Biochemist: The target is bacterial ferredoxin:thioredoxin reductase: MPSEKSLELIRKYVDKYLGKTGTFTHPEPEVTEAVVQGLAAHVDTLGKPLCPCRFYPDKQEEITRRTWICPCDDMQQYKYCHCMLFVSEGGLPITEYLPEDHDGRQSYGDVADPSPDKAPRCKRGK

The starting binder is a nanobody: QVQLQESGGGLVQAGGSLRLSCAASGRTFIRFGMGWFRKAPGKEREFVAAISSFGDSTYYADSVKGRFAFSRDNAKNTVYLQMNSLKPEDTAVYYCVAMKNFGLDPPEPSSYNYWGQGTQVTVSS

The two are predicted to dock like this:
């Protein structure tokens, strides 16, 4: 079980980030809770909220990079969450900003951002 | 409360291909990740492959890497194992499995709390 301290940290982070991005949690609350617990467990074991929804050959090596530290690079750049923690109002990952050949577009089609005026996404070339 | 139904097994010549399917039904926690294990007579159950709950991360046993491809269709709540360049050593009962949570180690059987009934794959020489 993740520590109560790390769970509280992650829950506060999620609430704030939803408001900042205008995204929603998964429509099935058990999915959201499992992601929160996985992030909190990684804070406890690794010191960083490494994405719990991917498989890593070496988690200690992975945390030397920010690629999969929540909010991961794809979430910051494209509002696309691989865990479906931060999703559209309809419960699908936002894919609107993904490159055309990205796996997320292949898997989910073109899913519009419900709050395009809310930060952040990485601006192209900026 | 999760039900896993494998299909697509059968008899195939060495060098051939098969595609296994596993349809999942039930509660949302089966969406944490999926995998395949296999059991041949006289051998311990062996990890084959895992796919992350949303399909963008895969992990393969060395014995199948490059020959097997694992994919997921979330709209159909189904996963597929494409098995190419099959060898007699691949003969086994293949079990579809569902992970019990995020952040778990794919090769460990204890990472999984739901197991299908299995489908027989037989590769003749």
């Amino acid at each position: 079980m993740p520590s109560e301290k790390s769970l509280e940290l992650i829950r506060k982070y999620v609430d704030k980030y939803l408001g900042k991005t205008g995204t929603f949690t998964h429509p099935e609350p058990e999915v959201t809770e499992a992601v929160v617990q996985g992030l909190a467990a990684h804070v406890d074991t690794l010191g960083k909220p490494l994405c719990p929804c991917r498989f890593y050959p070496d988690k200690q090596e992975e945390i030397t990079r920010r690629t999969w530290i929540c909010p991961c690079d794809d979430m910051q750049q494209y509002k696309y969450c691989h865990c479906m923690l931060f999703v559209s109002e309809g419960g699908l990952p936002i894919t609107e900003y993904l490159p055309e050949d990205h796996d997320g577009r292949q898997s989910y089609g073109d899913v519009a951002d419900p709050s395009p005026d809310k930060a952040p996404r990485c601006k192209r070339g900026k | 409360q999760v039900q896993l139904q494998e299909s697509g097994g059968g008899l195939v010549q060495a060098g051939g291909s098969l595609r296994l399917s596993c349809a999942a039904s039930g509660r949302t926690f089966i969406r944490f990740g999926m995998g395949w294990f296999r059991k041949a007579p006289g051998k311990e159950r062996e990890f084959v492959a895992a796919i992350s709950s949303f399909g963008d991360s895969t992990y393969y046993a060395d014995s199948v890497k490059g020959r097997f491809a694992f994919s997921r269709d979330n709209a159909k709540n189904t996963v597929y194992l494409q098995m190419n360049s099959l060898k007699p050593e691949d003969t086994a009962v293949y079990y579809c499995v569902a992970m019990k949570n995020f952040g778990l180690d794919p090769p460990e059987p204890s990472s999984y709390n739901y197991w299908g009934q299995g489908t027989q794959v037989t590769v003749s020489s």

Numbering runs sequentially along each chain. Where do the two meet?

Structural biologist: Everything said here about structures and binding is computed, not measured. The binder's A50, S52, Y59, M99 and P106 gather around target F55. In CDR2, F54 rests on target C83 and M84, and D56 pairs with target R54. In CDR3, F102 lies between the target helix carrying A34 and V35 and the loop carrying P52 and C53.

Biochemist: With that design as the parent, what do D56S and G103E do?

Structural biologist: Predicted affinity decreases sharply. Serine cannot keep D56's salt bridge to target R54, and glutamate adds bulk and charge where G103's backbone hydrogen-bonds to target P52 and K59. Either could matter, but the variant cannot be placed reliably.

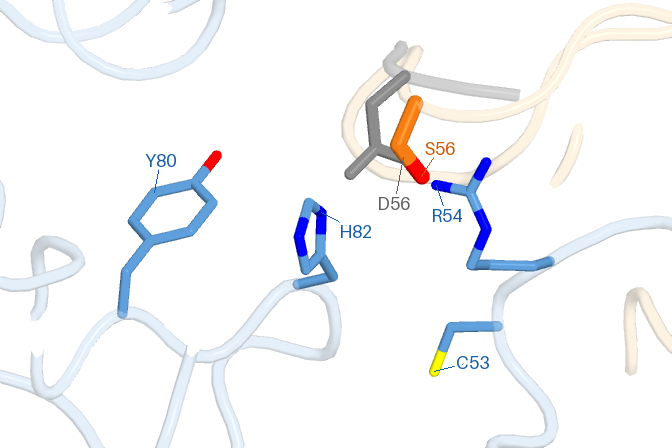
D56S is overlaid on the parent's pose near target R54 and H82, with the old side chain gray, the new one orange and target residues blue. Here and below, any dashes link polar atoms that lie close in one sampled model; a bond that most other predictions lack is treated as absent in the text.

Biochemist: What about G103Y with P106V?

Structural biologist: Predicted binding is reduced. Tyrosine reaches target Q37, G38 and A41, but glycine's backbone hydrogen bonds disappear, as does one from binder D56 to target R54. Valine touches target F55 as proline does. The lost bonds may outweigh the new packing.

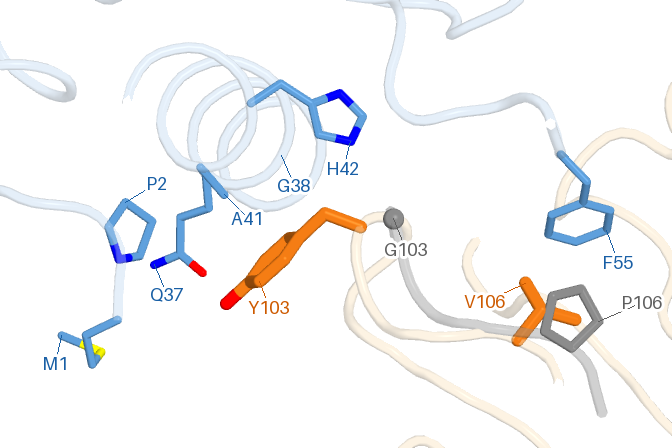
G103Y and P106V are shown with target Q37, G38, A41 and F55.

Biochemist: And Y59V with G103R?

Structural biologist: The modelled interaction gets much weaker, and no dependable pose emerges. The edits take an aromatic ring away from target F55 and put a long, charged chain beside target P52 and K59. Their effects cannot be separated.

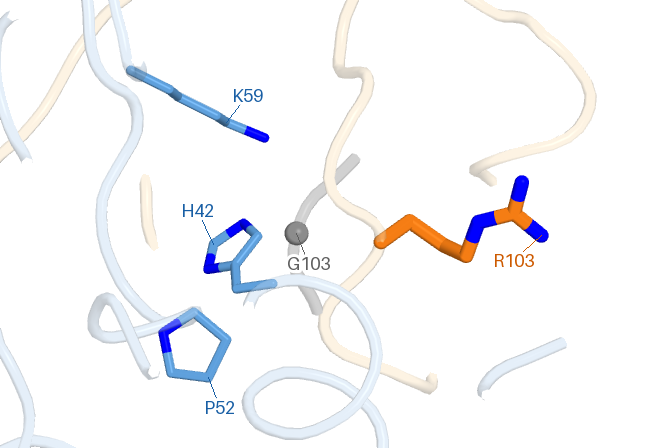
G103R is shown near target H42, P52 and K59.

Biochemist: What does G103T do alone?

Structural biologist: It is computed to be unfavorable. Threonine meets target G38 and H42 but gives up the backbone bonds to P52 and K59, apparently a poor trade in this parent.

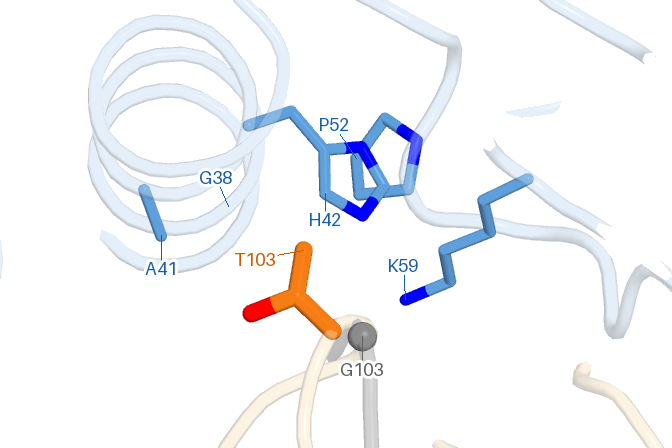
G103T appears with target G38, H42, P52 and K59.

Biochemist: How do A50V and S57A fare in CDR2?

Structural biologist: Predicted binding is greatly reduced. In the parent, A50 touches target F55 and S57 hydrogen-bonds to that residue's backbone. Valine might crowd the ring, and alanine lacks the hydroxyl, but the variant's pose is too uncertain to confirm either explanation.

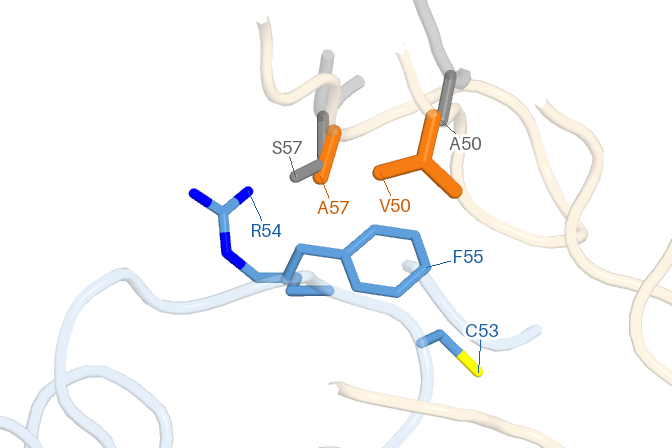
A50V and S57A are drawn beside target C53, R54 and F55.

Biochemist: What about R31I and G33V in CDR1?

Structural biologist: Predicted affinity increases, and this variant becomes the parent. Neither old residue has a lasting target contact, whereas I31 lies against target V31 and A34, and V33 joins the group around target F55. Binder T28, F54 and S57 also gain contacts, although D56 loses its backbone bond to target R54. Covering more nonpolar surface probably helps, with the credit belonging to the pair.

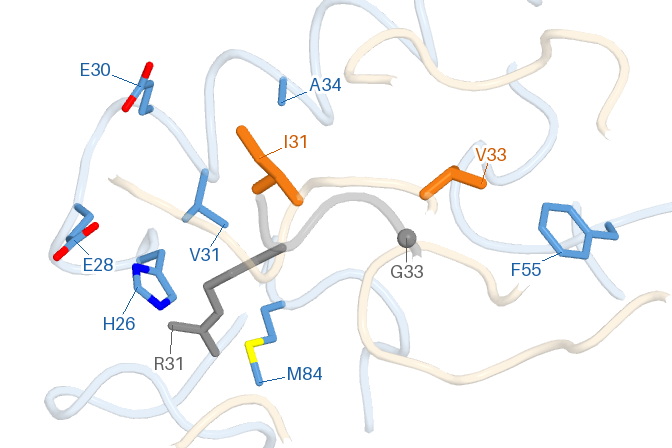
R31I and G33V are shown with target V31, A34 and F55.

Biochemist: And S52R with S57G?

Structural biologist: Predicted affinity decreases steeply. Where S52 touches target F55, arginine spreads across C53 to F55 and bonds to the backbone of C53. Glycine loses S57's hydrogen bond and only grazes target F55. The binder shifts, and its D56 stops packing against target H82, so the new contacts seem to come at the expense of the existing fit.

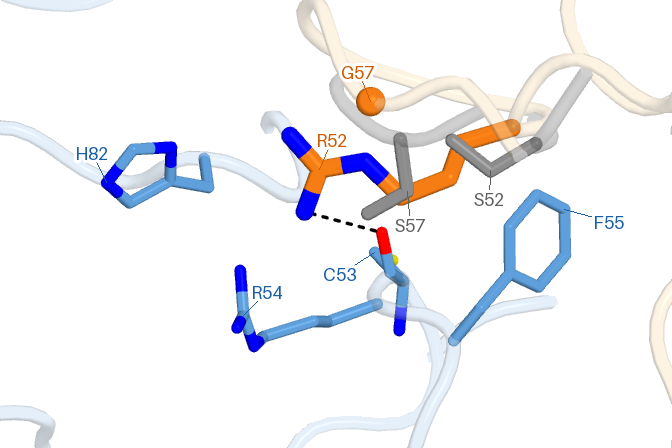
S52R and S57G appear beside target C53, R54, F55 and H82.

Biochemist: What happens with P106M?

Structural biologist: Predicted binding is essentially unchanged, so the parent keeps proline. Both side chains lean on target F55, suggesting some latitude among nonpolar residues here.

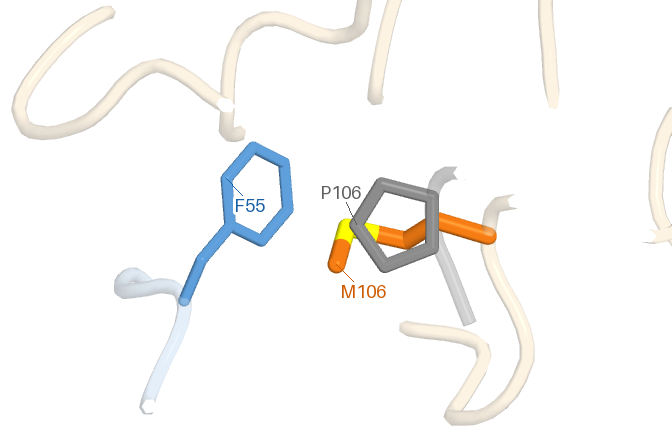
P106M is shown next to target F55.

Biochemist: How about F54Y with L104K?

Structural biologist: The modelled interaction gets weaker. Tyrosine keeps the contacts with target C53, C83 and M84 and bonds to the backbone of C83, but loses V31 and V35. Binder position 104 has no persistent contact either way. A new salt bridge from binder R27 to target E28 evidently does not compensate.

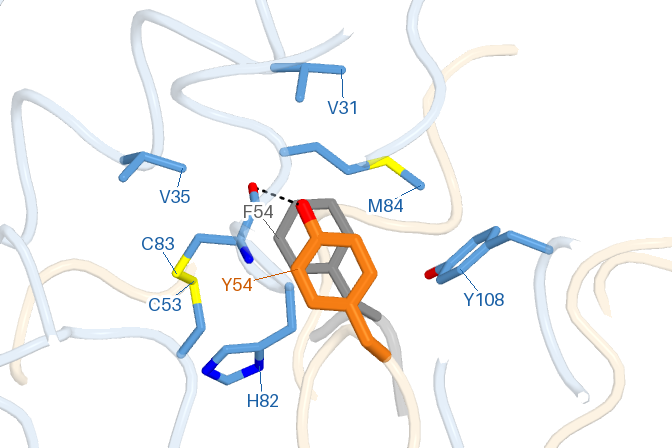
F54Y is drawn among target V31, V35, C53, C83 and M84.

Biochemist: And F102L in CDR3?

Structural biologist: Predicted binding is improved, and the edit is carried forward. Leucine keeps target A34 and P52 and touches V35 in place of C53, while binder R27 gains the salt bridge to target E28. A smaller, branched hydrophobic group may fit better between helix and loop.

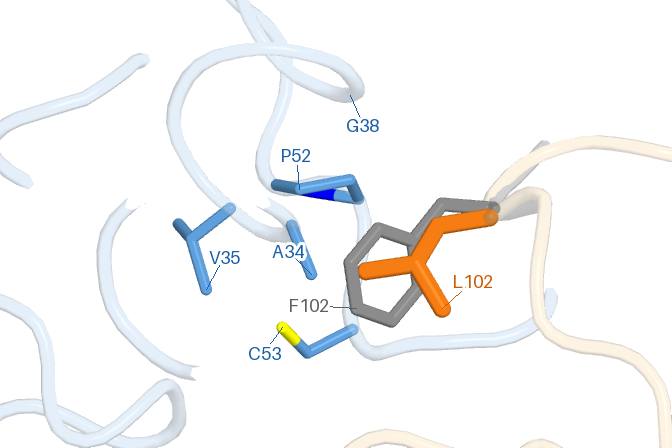
F102L is shown with target A34, V35, P52 and C53.

Biochemist: What does L102K do there?

Structural biologist: It is computed to be strongly unfavorable. Lysine touches target V35, P52 and C53 but leaves A34, and binder R27, T28 and S52 lose interactions with target E28, E30 and C53, respectively. The likely cost is placing a charge in a nonpolar recess.

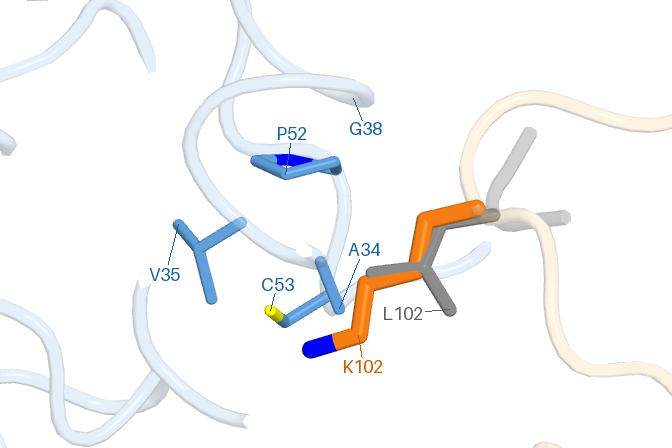
L102K appears with target A34, V35, P52 and C53.

Biochemist: What about S57T with G103L?

Structural biologist: The modelled interaction gets stronger, and both edits enter the parent. Threonine preserves serine's packing and its hydrogen bond to the backbone of target F55. Leucine exchanges glycine's bond to target K59 for contacts with G38, A41, H42 and P52. Glycine already lacks its bond to target P52 at this stage, so replacing it may cost less, though neither edit is isolated.

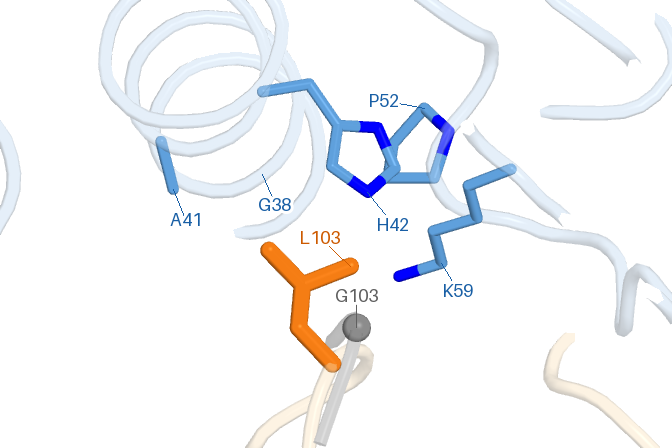
G103L is shown near target G38, A41, H42, P52 and K59.

Biochemist: And I30W with F54W?

Structural biologist: Predicted binding is greatly reduced. W30 touches target M84, as isoleucine does. W54 gains packing and a backbone partner at target H82 but loses V31 and V35, and binder D56 no longer rests against that histidine. The larger ring at 54 may fit poorly, though W30 could contribute.

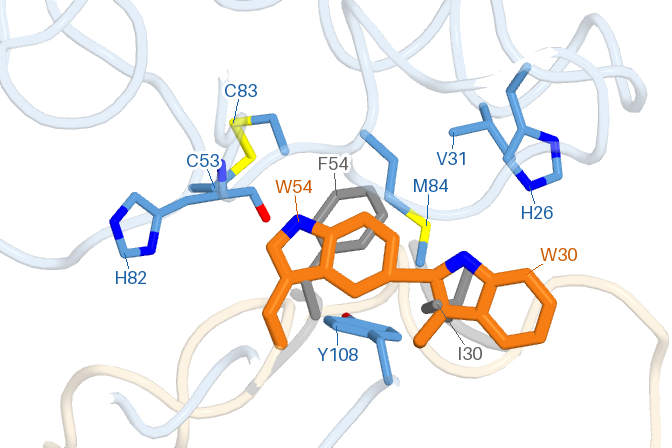
I30W and F54W are drawn with target V31, C53, H82, C83 and M84.

Biochemist: How do I51F and T57V fare?

Structural biologist: Predicted affinity decreases markedly. Binder position 51 only brushes target F55 with either residue. Valine resembles threonine in shape and keeps its packing, but has no hydroxyl for the backbone of target F55. That loss is a plausible cause, although F51 might also disturb the nanobody itself.

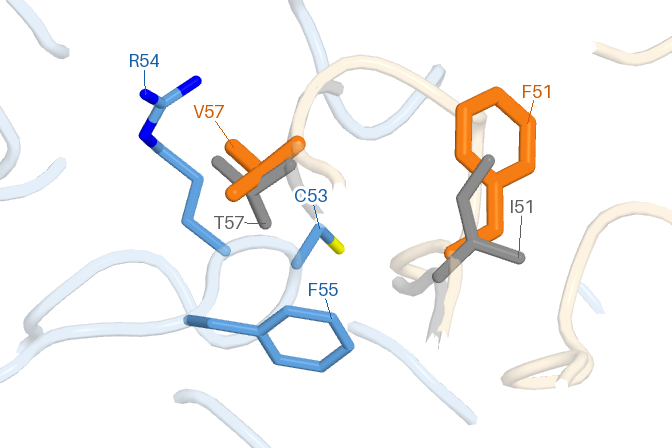
I51F and T57V appear beside target C53, R54 and F55.

Biochemist: What about I30F with L103T?

Structural biologist: The pair is computed to be favorable and gives the new parent. F30 extends beyond target M84 to H26 and V31, while T103 keeps target G38 and H42 but releases A41 and P52. Binder T28, S52 and S53 gain contacts; F54 loses target V31 and V35, and D56 its packing against target H82. The broader reach of F30 may explain the gain, but no variant tests it alone.

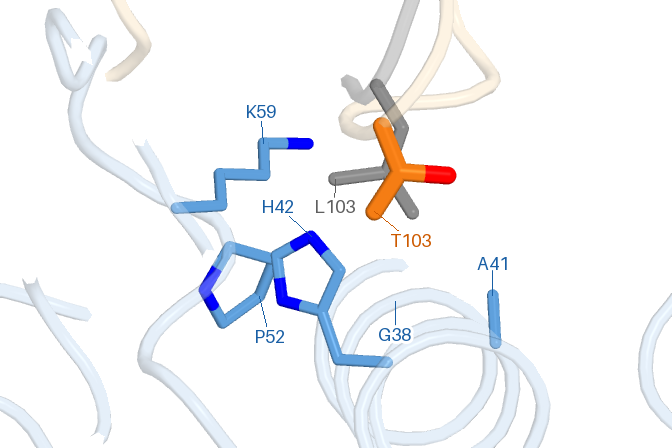
L103T is shown with target G38, A41, H42 and P52.

Biochemist: And F30N with T103P?

Structural biologist: Predicted binding is reduced. Asparagine gives up the ring's packing and merely skims target E30 and V31, while proline adds target A41 and P52. The binder moves: its R27, F29 and F32 find new contacts, but T28 loses target E28 and E30. Losing the aromatic contact may be what unsettles CDR1.

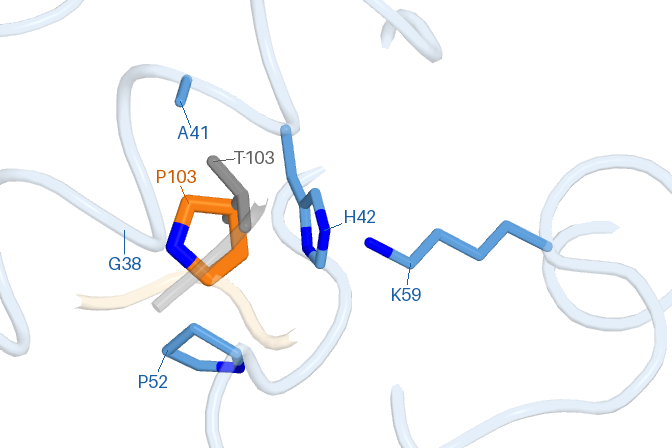
T103P is drawn near target G38, A41, H42 and P52.

Biochemist: Which design comes out best overall?

Structural biologist: The one carrying I30F, R31I, G33V, S57T, F102L and G103T. Its predicted binding is greatly improved over the start, and its interface is modelled with confidence. Its sequence is: QVQLQESGGGLVQAGGSLRLSCAASGRTFFIFVMGWFRKAPGKEREFVAAISSFGDTTYYADSVKGRFAFSRDNAKNTVYLQMNSLKPEDTAVYYCVAMKNLTLDPPEPSSYNYWGQGTQVTVSS

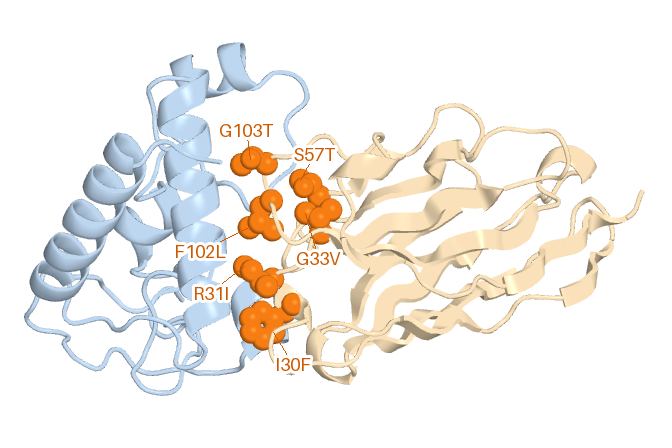
The whole complex shows the target in pale blue and the binder in pale orange, with side chains that differ from the start as orange spheres.

Biochemist: So what does this target want from a binder?

Structural biologist: The predictions favor enclosing target F55 with binder V33, A50, S52, Y59 and proline or methionine at 106. They also favor nonpolar cover from target V31 and A34 across to P52 and M84, supplied by binder F30, I31, F54 and L102. Among the retained edits, only leucine at 102 shows a predicted benefit on its own.

Around that packing, the favored design keeps a hydroxyl at binder 57 for the backbone of target F55, and salt bridges from binder D56 to target R54 and binder R27 to target E28. Binder position 103 depends on context: threonine is computed to be unfavorable at the start, yet it is present in the best design.

The predictions argue against lysine at binder 102. More tentatively, because those edits come in pairs, they disfavor charge at 103, arginine at 52, a larger ring at 54, asparagine at 30, and losing the acid at 56 or the hydroxyl at 57.